# Reading a nanobody interface through its mutations

The starting design is a nanobody (VHH) that lies across the β-strands of its target, a heavy-metal-associated domain-containing protein from Clostridia.

Target sequence: MGSENLILRIEGIRSEDDRLEVKKILESINGVSWVCVDGTAGTAVVVFDPDHTPQDELINAVMEAGYTVKRFFNC

Starting nanobody: EVQLVESGGGLVQPGGSLTLSCAASGFTSPISYAAWYRQAPGKKRELVAFILASGITGYMDSVKGRFTISRDNAKNSVYLQMNSLRAEDTAVYYCAAVDDDDPEDSWGQGTLVTVSS

A model of the two together, with the target as the first chain:
Amino acid sequence: MGSENLILRIEGIRSEDDRLEVKKILESINGVSWVCVDGTAGTAVVVFDPDHTPQDELINAVMEAGYTVKRFFNC
Amino acid sequence: EVQLVESGGGLVQPGGSLTLSCAASGFTSPISYAAWYRQAPGKKRELVAFILASGITGYMDSVKGRFTISRDNAKNSVYLQMNSLRAEDTAVYYCAAVDDDDPEDSWGQGTLVTVSS
Repeated sequence: MGSENLILRIEGIRSEDDRLEVKKILESINGVSWVCVDGTAGTAVVVFDPDHTPQDELINAVMEAGYTVKRFFNC
Repeated sequence: EVQLVESGGGLVQPGGSLTLSCAASGFTSPISYAAWYRQAPGKKRELVAFILASGITGYMDSVKGRFTISRDNAKNSVYLQMNSLRAEDTAVYYCAAVDDDDPEDSWGQGTLVTVSS
């Protein structure tokens, strides 16, 4: 049992409503403990438990909502 | 090539302060995420604080109000101001930074912070 940090570089965040949508999508996923979304730079930081949620589930949720994840990094 | 060099660690009494520095070189694009992690003996490495390109910051709960992360884009440097230090802050502190060219296995040697009376 542990936690990891996924950094997402996201295209398509054009408003505060978009930023909040991305934040809520990620926060709703079981295993995610914290989400920070920087709408200006298009960066999200997601603290999550990989034993509950694989990182691909996080990436897919953002893409299914209509945003492009152009790069991601697991730190 | 990307290099991250941590400095500023040392021995300090409880209640004391230290400033950690991370000199980053070799990045070819703006740093989108920079962070400090720490690892105490026998424990997992944990995220302490991060700073995003816009200046947005985040902190683990146990350090909020005591630690401040900052960056100097002109010097390509990241700092961690640690105040009101406690014995549980004793750890090796590691700097991390990410841009499009950052390899996953690039961690510095770390800088040791020991808080002991």

Numbering is sequential along each chain and follows no antibody scheme. In the binder's CDR1, Y33 rests against target I7 and V45. In CDR2, F50 covers target W34, C36 and V45, while L52, S54 and I56 gather around target D38. In CDR3, V98 meets target F73 and D100 makes a backbone hydrogen bond with target R71. Framework residues Y37 and L47 touch target C75 and N5, respectively.

All structures and changes in binding described here come from computation, not from experiment. Each candidate adds one mutation to the working design, the best nanobody so far.

## 1. What does Y to L at position 33 do?

The candidate ranks lower than the start. The CDR1 tyrosine lies against target I7 and V45, and with leucine the nanobody cannot be placed reliably. Hydrophobic character alone appears insufficient here.

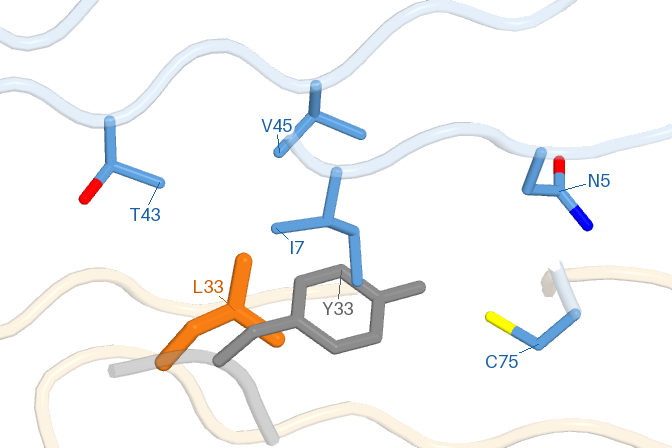
Y to L at binder position 33 near target I7 and V45, with the old side chain gray, the new one orange and target residues blue. Dashes in these pictures mark polar contacts in a single prediction; the text follows the consensus of the predictions, so the two can differ.

## 2. How does S to N at position 32 fare?

It is predicted to be beneficial and joins the working design. Serine in CDR1 only grazes target R9, whereas the longer asparagine settles against it. In CDR3, D99 gains a salt bridge and a backbone hydrogen bond with target R71, and D100 pairs with target K70, so part of the benefit may be indirect.

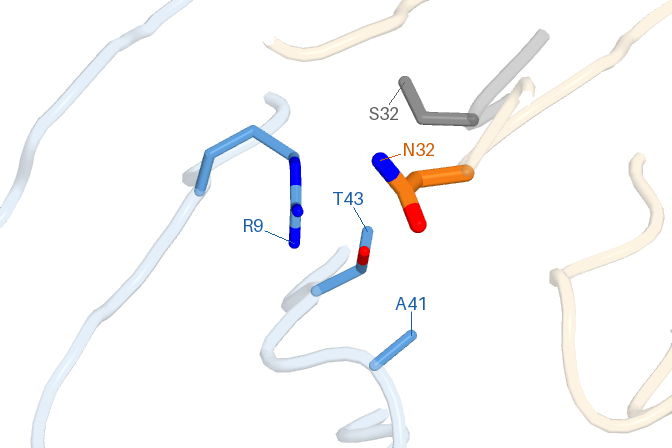
S to N at binder position 32, with target R9, A41 and T43.

## 3. What follows from I to Y at position 56?

This candidate ranks far lower. The CDR2 isoleucine sits against target D38, and tyrosine leaves no dependable model of the complex. Its long, rigid ring may not fit the space.

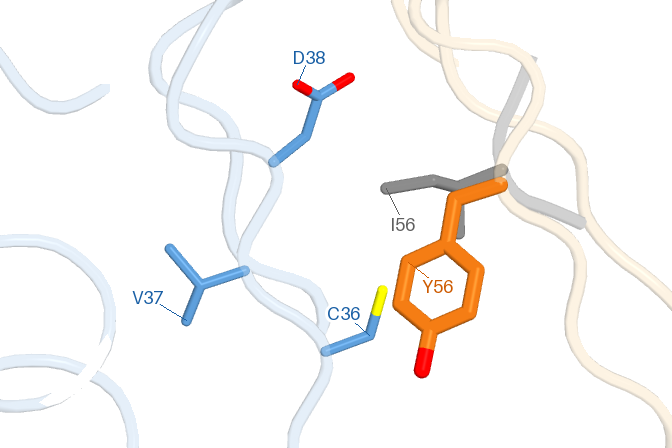
I to Y at binder position 56, beside target C36, V37 and D38.

## 4. What about Y to W at position 33?

The nanobody is predicted to bind far worse. Tyrosine's fit against target I7 and V45 gives way to an uncertain placement. Tryptophan is also aromatic, but its double ring is plausibly the wrong shape.

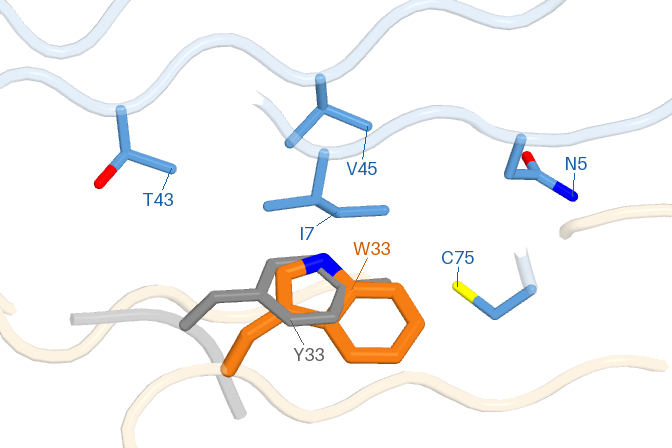
Y to W at binder position 33, with target N5, I7 and V45.

## 5. Does D to S at position 99 matter?

Yes, it ranks higher and is carried forward with N32. Serine in CDR3 keeps the backbone hydrogen bond to target R71 but gives up the salt bridge. Binder Y37 gains contact with target N5, while binder D105 loses contact with target F73. The salt bridge seems dispensable, though these shifts do not clearly explain the gain.

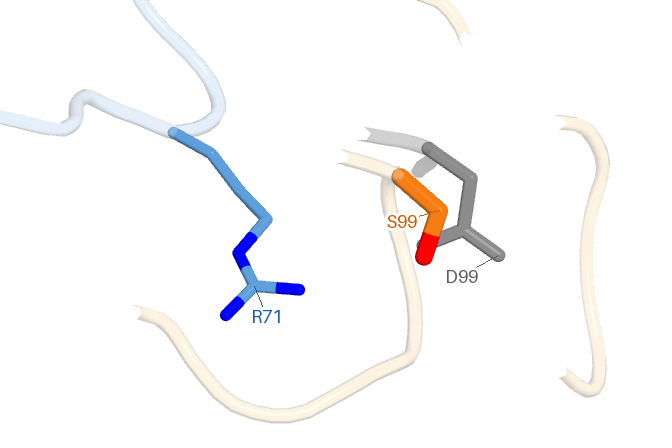
D to S at binder position 99, next to target R71.

## 6. How does N to W at position 32 compare?

It is predicted to be deleterious. Tryptophan spreads over target I7, L8, R9, T43 and R71, but asparagine's hydrogen bond to R9 disappears, as does the one between binder Y37 and target N5. The broader contact apparently fails to repay those polar losses.

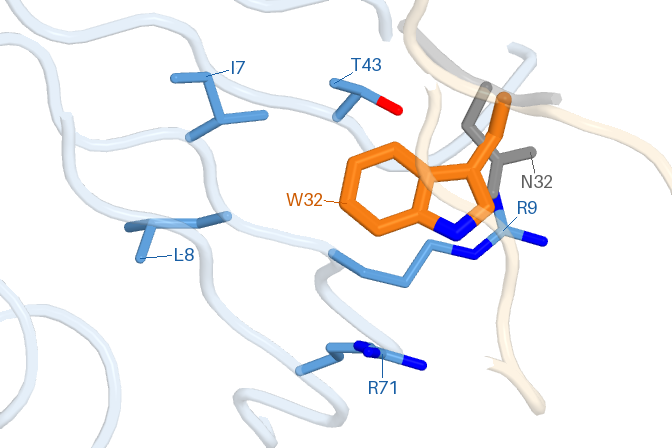
N to W at binder position 32, among target I7, L8, R9, T43 and R71.

## 7. What happens with Y to I at position 33?

The candidate ranks far lower. Tyrosine now hydrogen-bonds to target N5 as well as touching I7 and V45, whereas isoleucine yields no trustworthy arrangement. Together with leucine and tryptophan, this suggests that the site suits a single ring tipped with a hydroxyl.

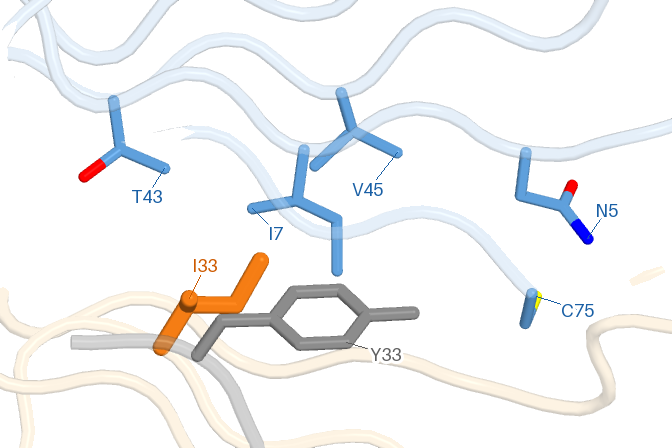
Y to I at binder position 33, with target N5, I7 and V45.

## 8. Where does S to Q at position 99 rank?

It ranks lower than the working design. Serine's backbone hydrogen bond to target R71 goes, and glutamine finds no lasting partner. Binder N32 also loses its hydrogen bond to target R9, and binder D100 its salt bridge to target K70. The longer side chain may unsettle the loop.

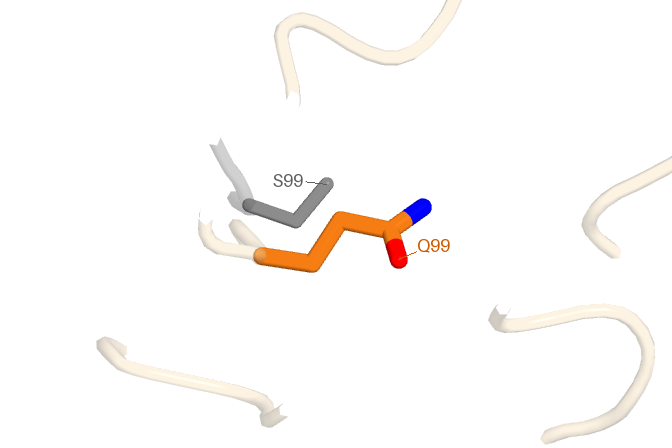
S to Q at binder position 99, with no target residue near enough to show.

## 9. What is the effect of D to N at position 100?

Predicted binding is far worse. The CDR3 aspartate forms salt bridges with target R9 and K70 and a backbone hydrogen bond with R71, while asparagine manages only a hydrogen bond to R9. Binder N32 also loses its bond to that arginine. Aspartate and asparagine are similar in shape, so the missing charge is the likely cause.

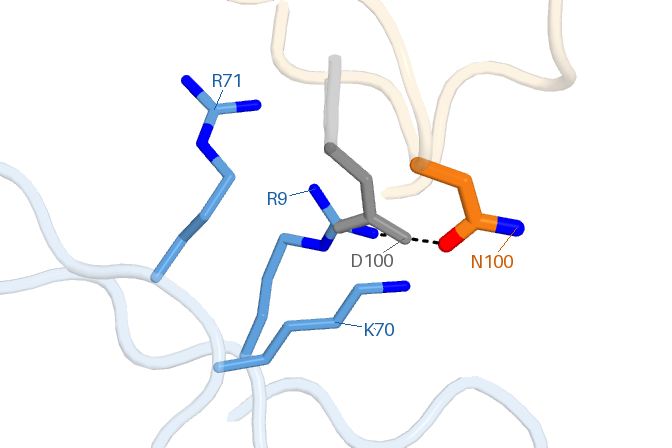
D to N at binder position 100, with target R9, K70 and R71.

## 10. Does D to T at position 102 make a difference?

It is predicted to be neutral and is not kept. Either CDR3 residue makes a backbone hydrogen bond to target R71, which needs no particular side chain. Contacts from binder L47 to target N5 and from binder S99 to target R71 lapse without evident cost.

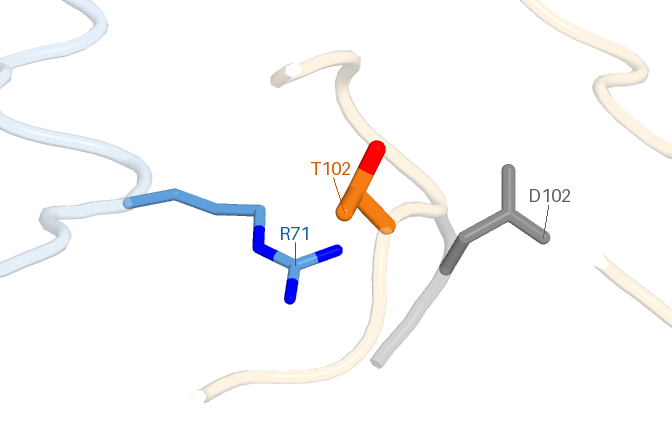
D to T at binder position 102, beside target R71.

## 11. What comes of N to D at position 32?

The two rank about level, so asparagine stays. Aspartate still lies against target R9 and trades the hydrogen bond for a salt bridge. Size and polarity seem to count for more than charge here.

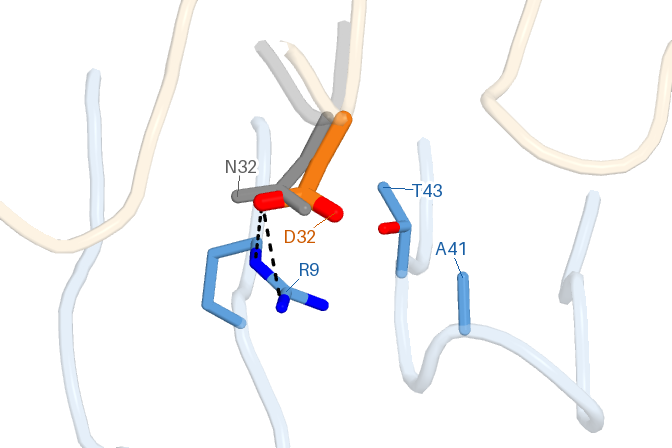
N to D at binder position 32, with target R9, A41 and T43.

## 12. How does V to N at position 98 fare?

The mutation is predicted to be strongly deleterious. Valine in CDR3 leans on target F73, and with asparagine the binding arrangement is uncertain. A polar amide is probably costly to bury against that ring.

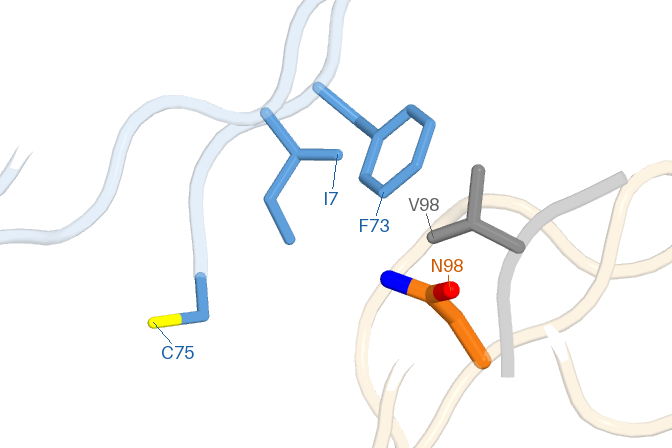
V to N at binder position 98, near target I7, F73 and C75.

## 13. What does D to I at position 105 do?

It is predicted to bind better, and I105 joins N32 and S99 in the working design. Aspartate at this CDR3 position just brushes target F73, and isoleucine lightly touches both F73 and C75. Binder A53 gains a backbone hydrogen bond to target D38. A nonpolar residue may suit this hydrophobic edge, but such faint contacts leave the reason unsure.

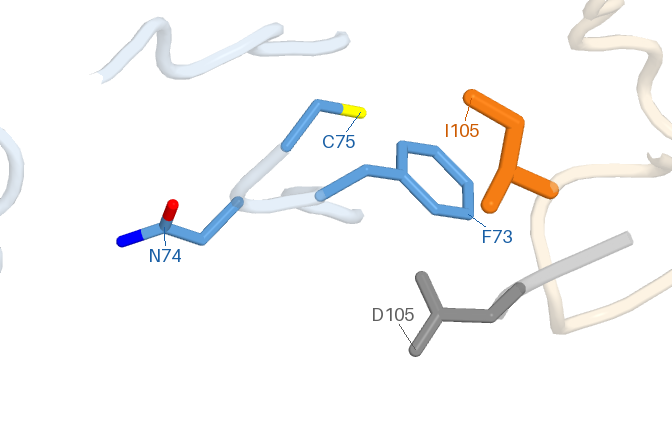
D to I at binder position 105, with target F73, N74 and C75.

## 14. What about S to K at position 54?

This candidate ranks lower. Lysine in CDR2 keeps the backbone hydrogen bond to target D38 but lacks serine's side-chain bond, and binder A53 loses its own bond to D38. No salt bridge forms despite the opposite charges, suggesting that a short hydroxyl is better placed.

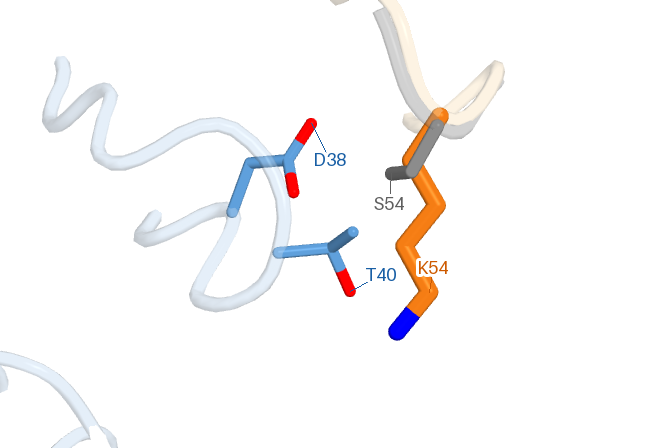
S to K at binder position 54, beside target D38 and T40.

## 15. How does I to L at position 56 compare?

Predicted binding is about the same, and isoleucine remains. Both side chains rest against target C36 and D38. Given the tyrosine result, moderate size appears more important than branching.

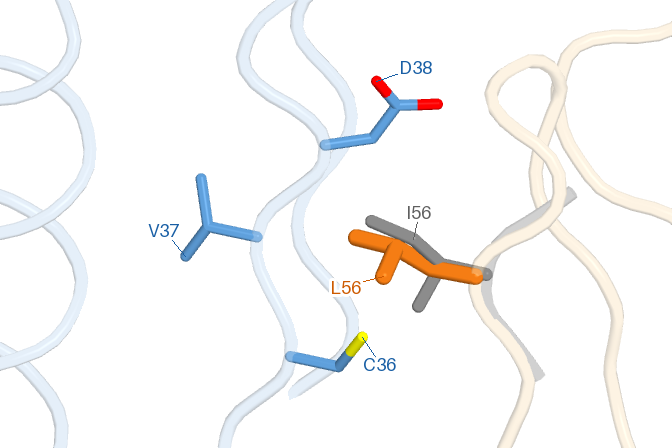
I to L at binder position 56, with target C36, V37 and D38.

## 16. What happens with F to Y at position 50?

The nanobody is predicted to bind worse. The CDR2 ring still meets target C36 and V45, but a hydrogen bond replaces its close packing with W34, and binder Y33 loses its bond to target N5. The added hydroxyl may shift the ring on this hydrophobic patch.

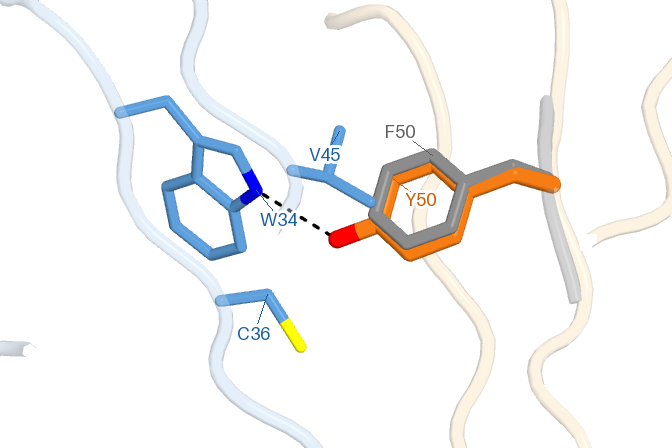
F to Y at binder position 50, with target W34, C36 and V45.

## 17. Where does V to A at position 98 rank?

It ranks about equal, so valine is retained. Alanine keeps the contact with target F73 but not valine's contact with R9. Binder I105 closes on target C75, while binder A53 loses its bond to target D38. Set beside asparagine, this suggests that staying nonpolar matters more than keeping valine's bulk.

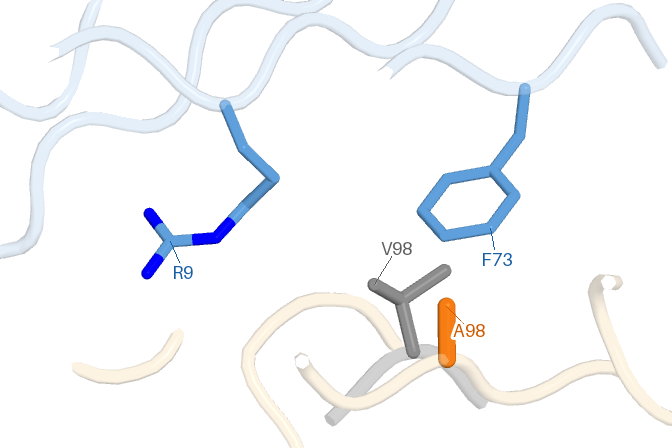
V to A at binder position 98, near target R9 and F73.

## 18. What follows from D to W at position 102?

The mutation is predicted to be neutral and is left out. Aspartate now only skims target R71, while tryptophan makes a backbone hydrogen bond to it. As with threonine, the side chain seems to contribute little.

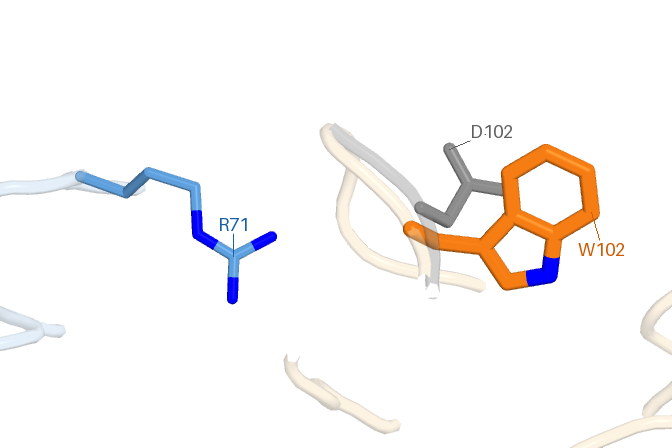
D to W at binder position 102, next to target R71.

## Which design ranks highest overall?

The best design combines S to N at position 32, D to S at position 99 and D to I at position 105. It ranks far higher than the start, and its interface is predicted with moderate confidence.

Final nanobody: EVQLVESGGGLVQPGGSLTLSCAASGFTSPINYAAWYRQAPGKKRELVAFILASGITGYMDSVKGRFTISRDNAKNSVYLQMNSLRAEDTAVYYCAAVSDDDPEISWGQGTLVTVSS

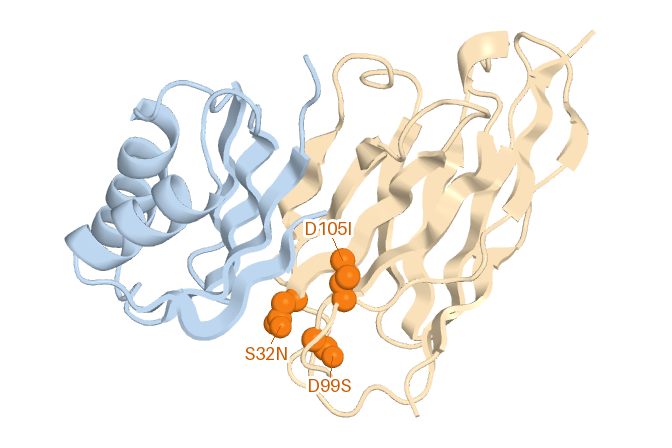
The whole final complex, with the target pale blue, the binder pale orange and side chains that differ from the start as orange spheres.

## What does this target want from a binder?

The predictions favor an aromatic center: tyrosine at binder position 33 against target N5, I7 and V45, and phenylalanine at 50 over target W34, C36 and V45. Around it, they favor a small nonpolar residue at 98 facing target F73, and serine at 54 with isoleucine or leucine at 56 beside target D38.

Near the target's basic R9, K70 and R71, the preferred binder residues are a negatively charged aspartate at 100, asparagine or aspartate at 32, and a small serine at 99. Isoleucine is favored over aspartate at binder position 105, while 102 tolerates each residue tried.

The predictions argue against replacing binder Y33, removing the charge at 100, placing a polar amide at 98, adding a hydroxyl at 50, or putting long or bulky side chains at 32, 54, 56 or 99.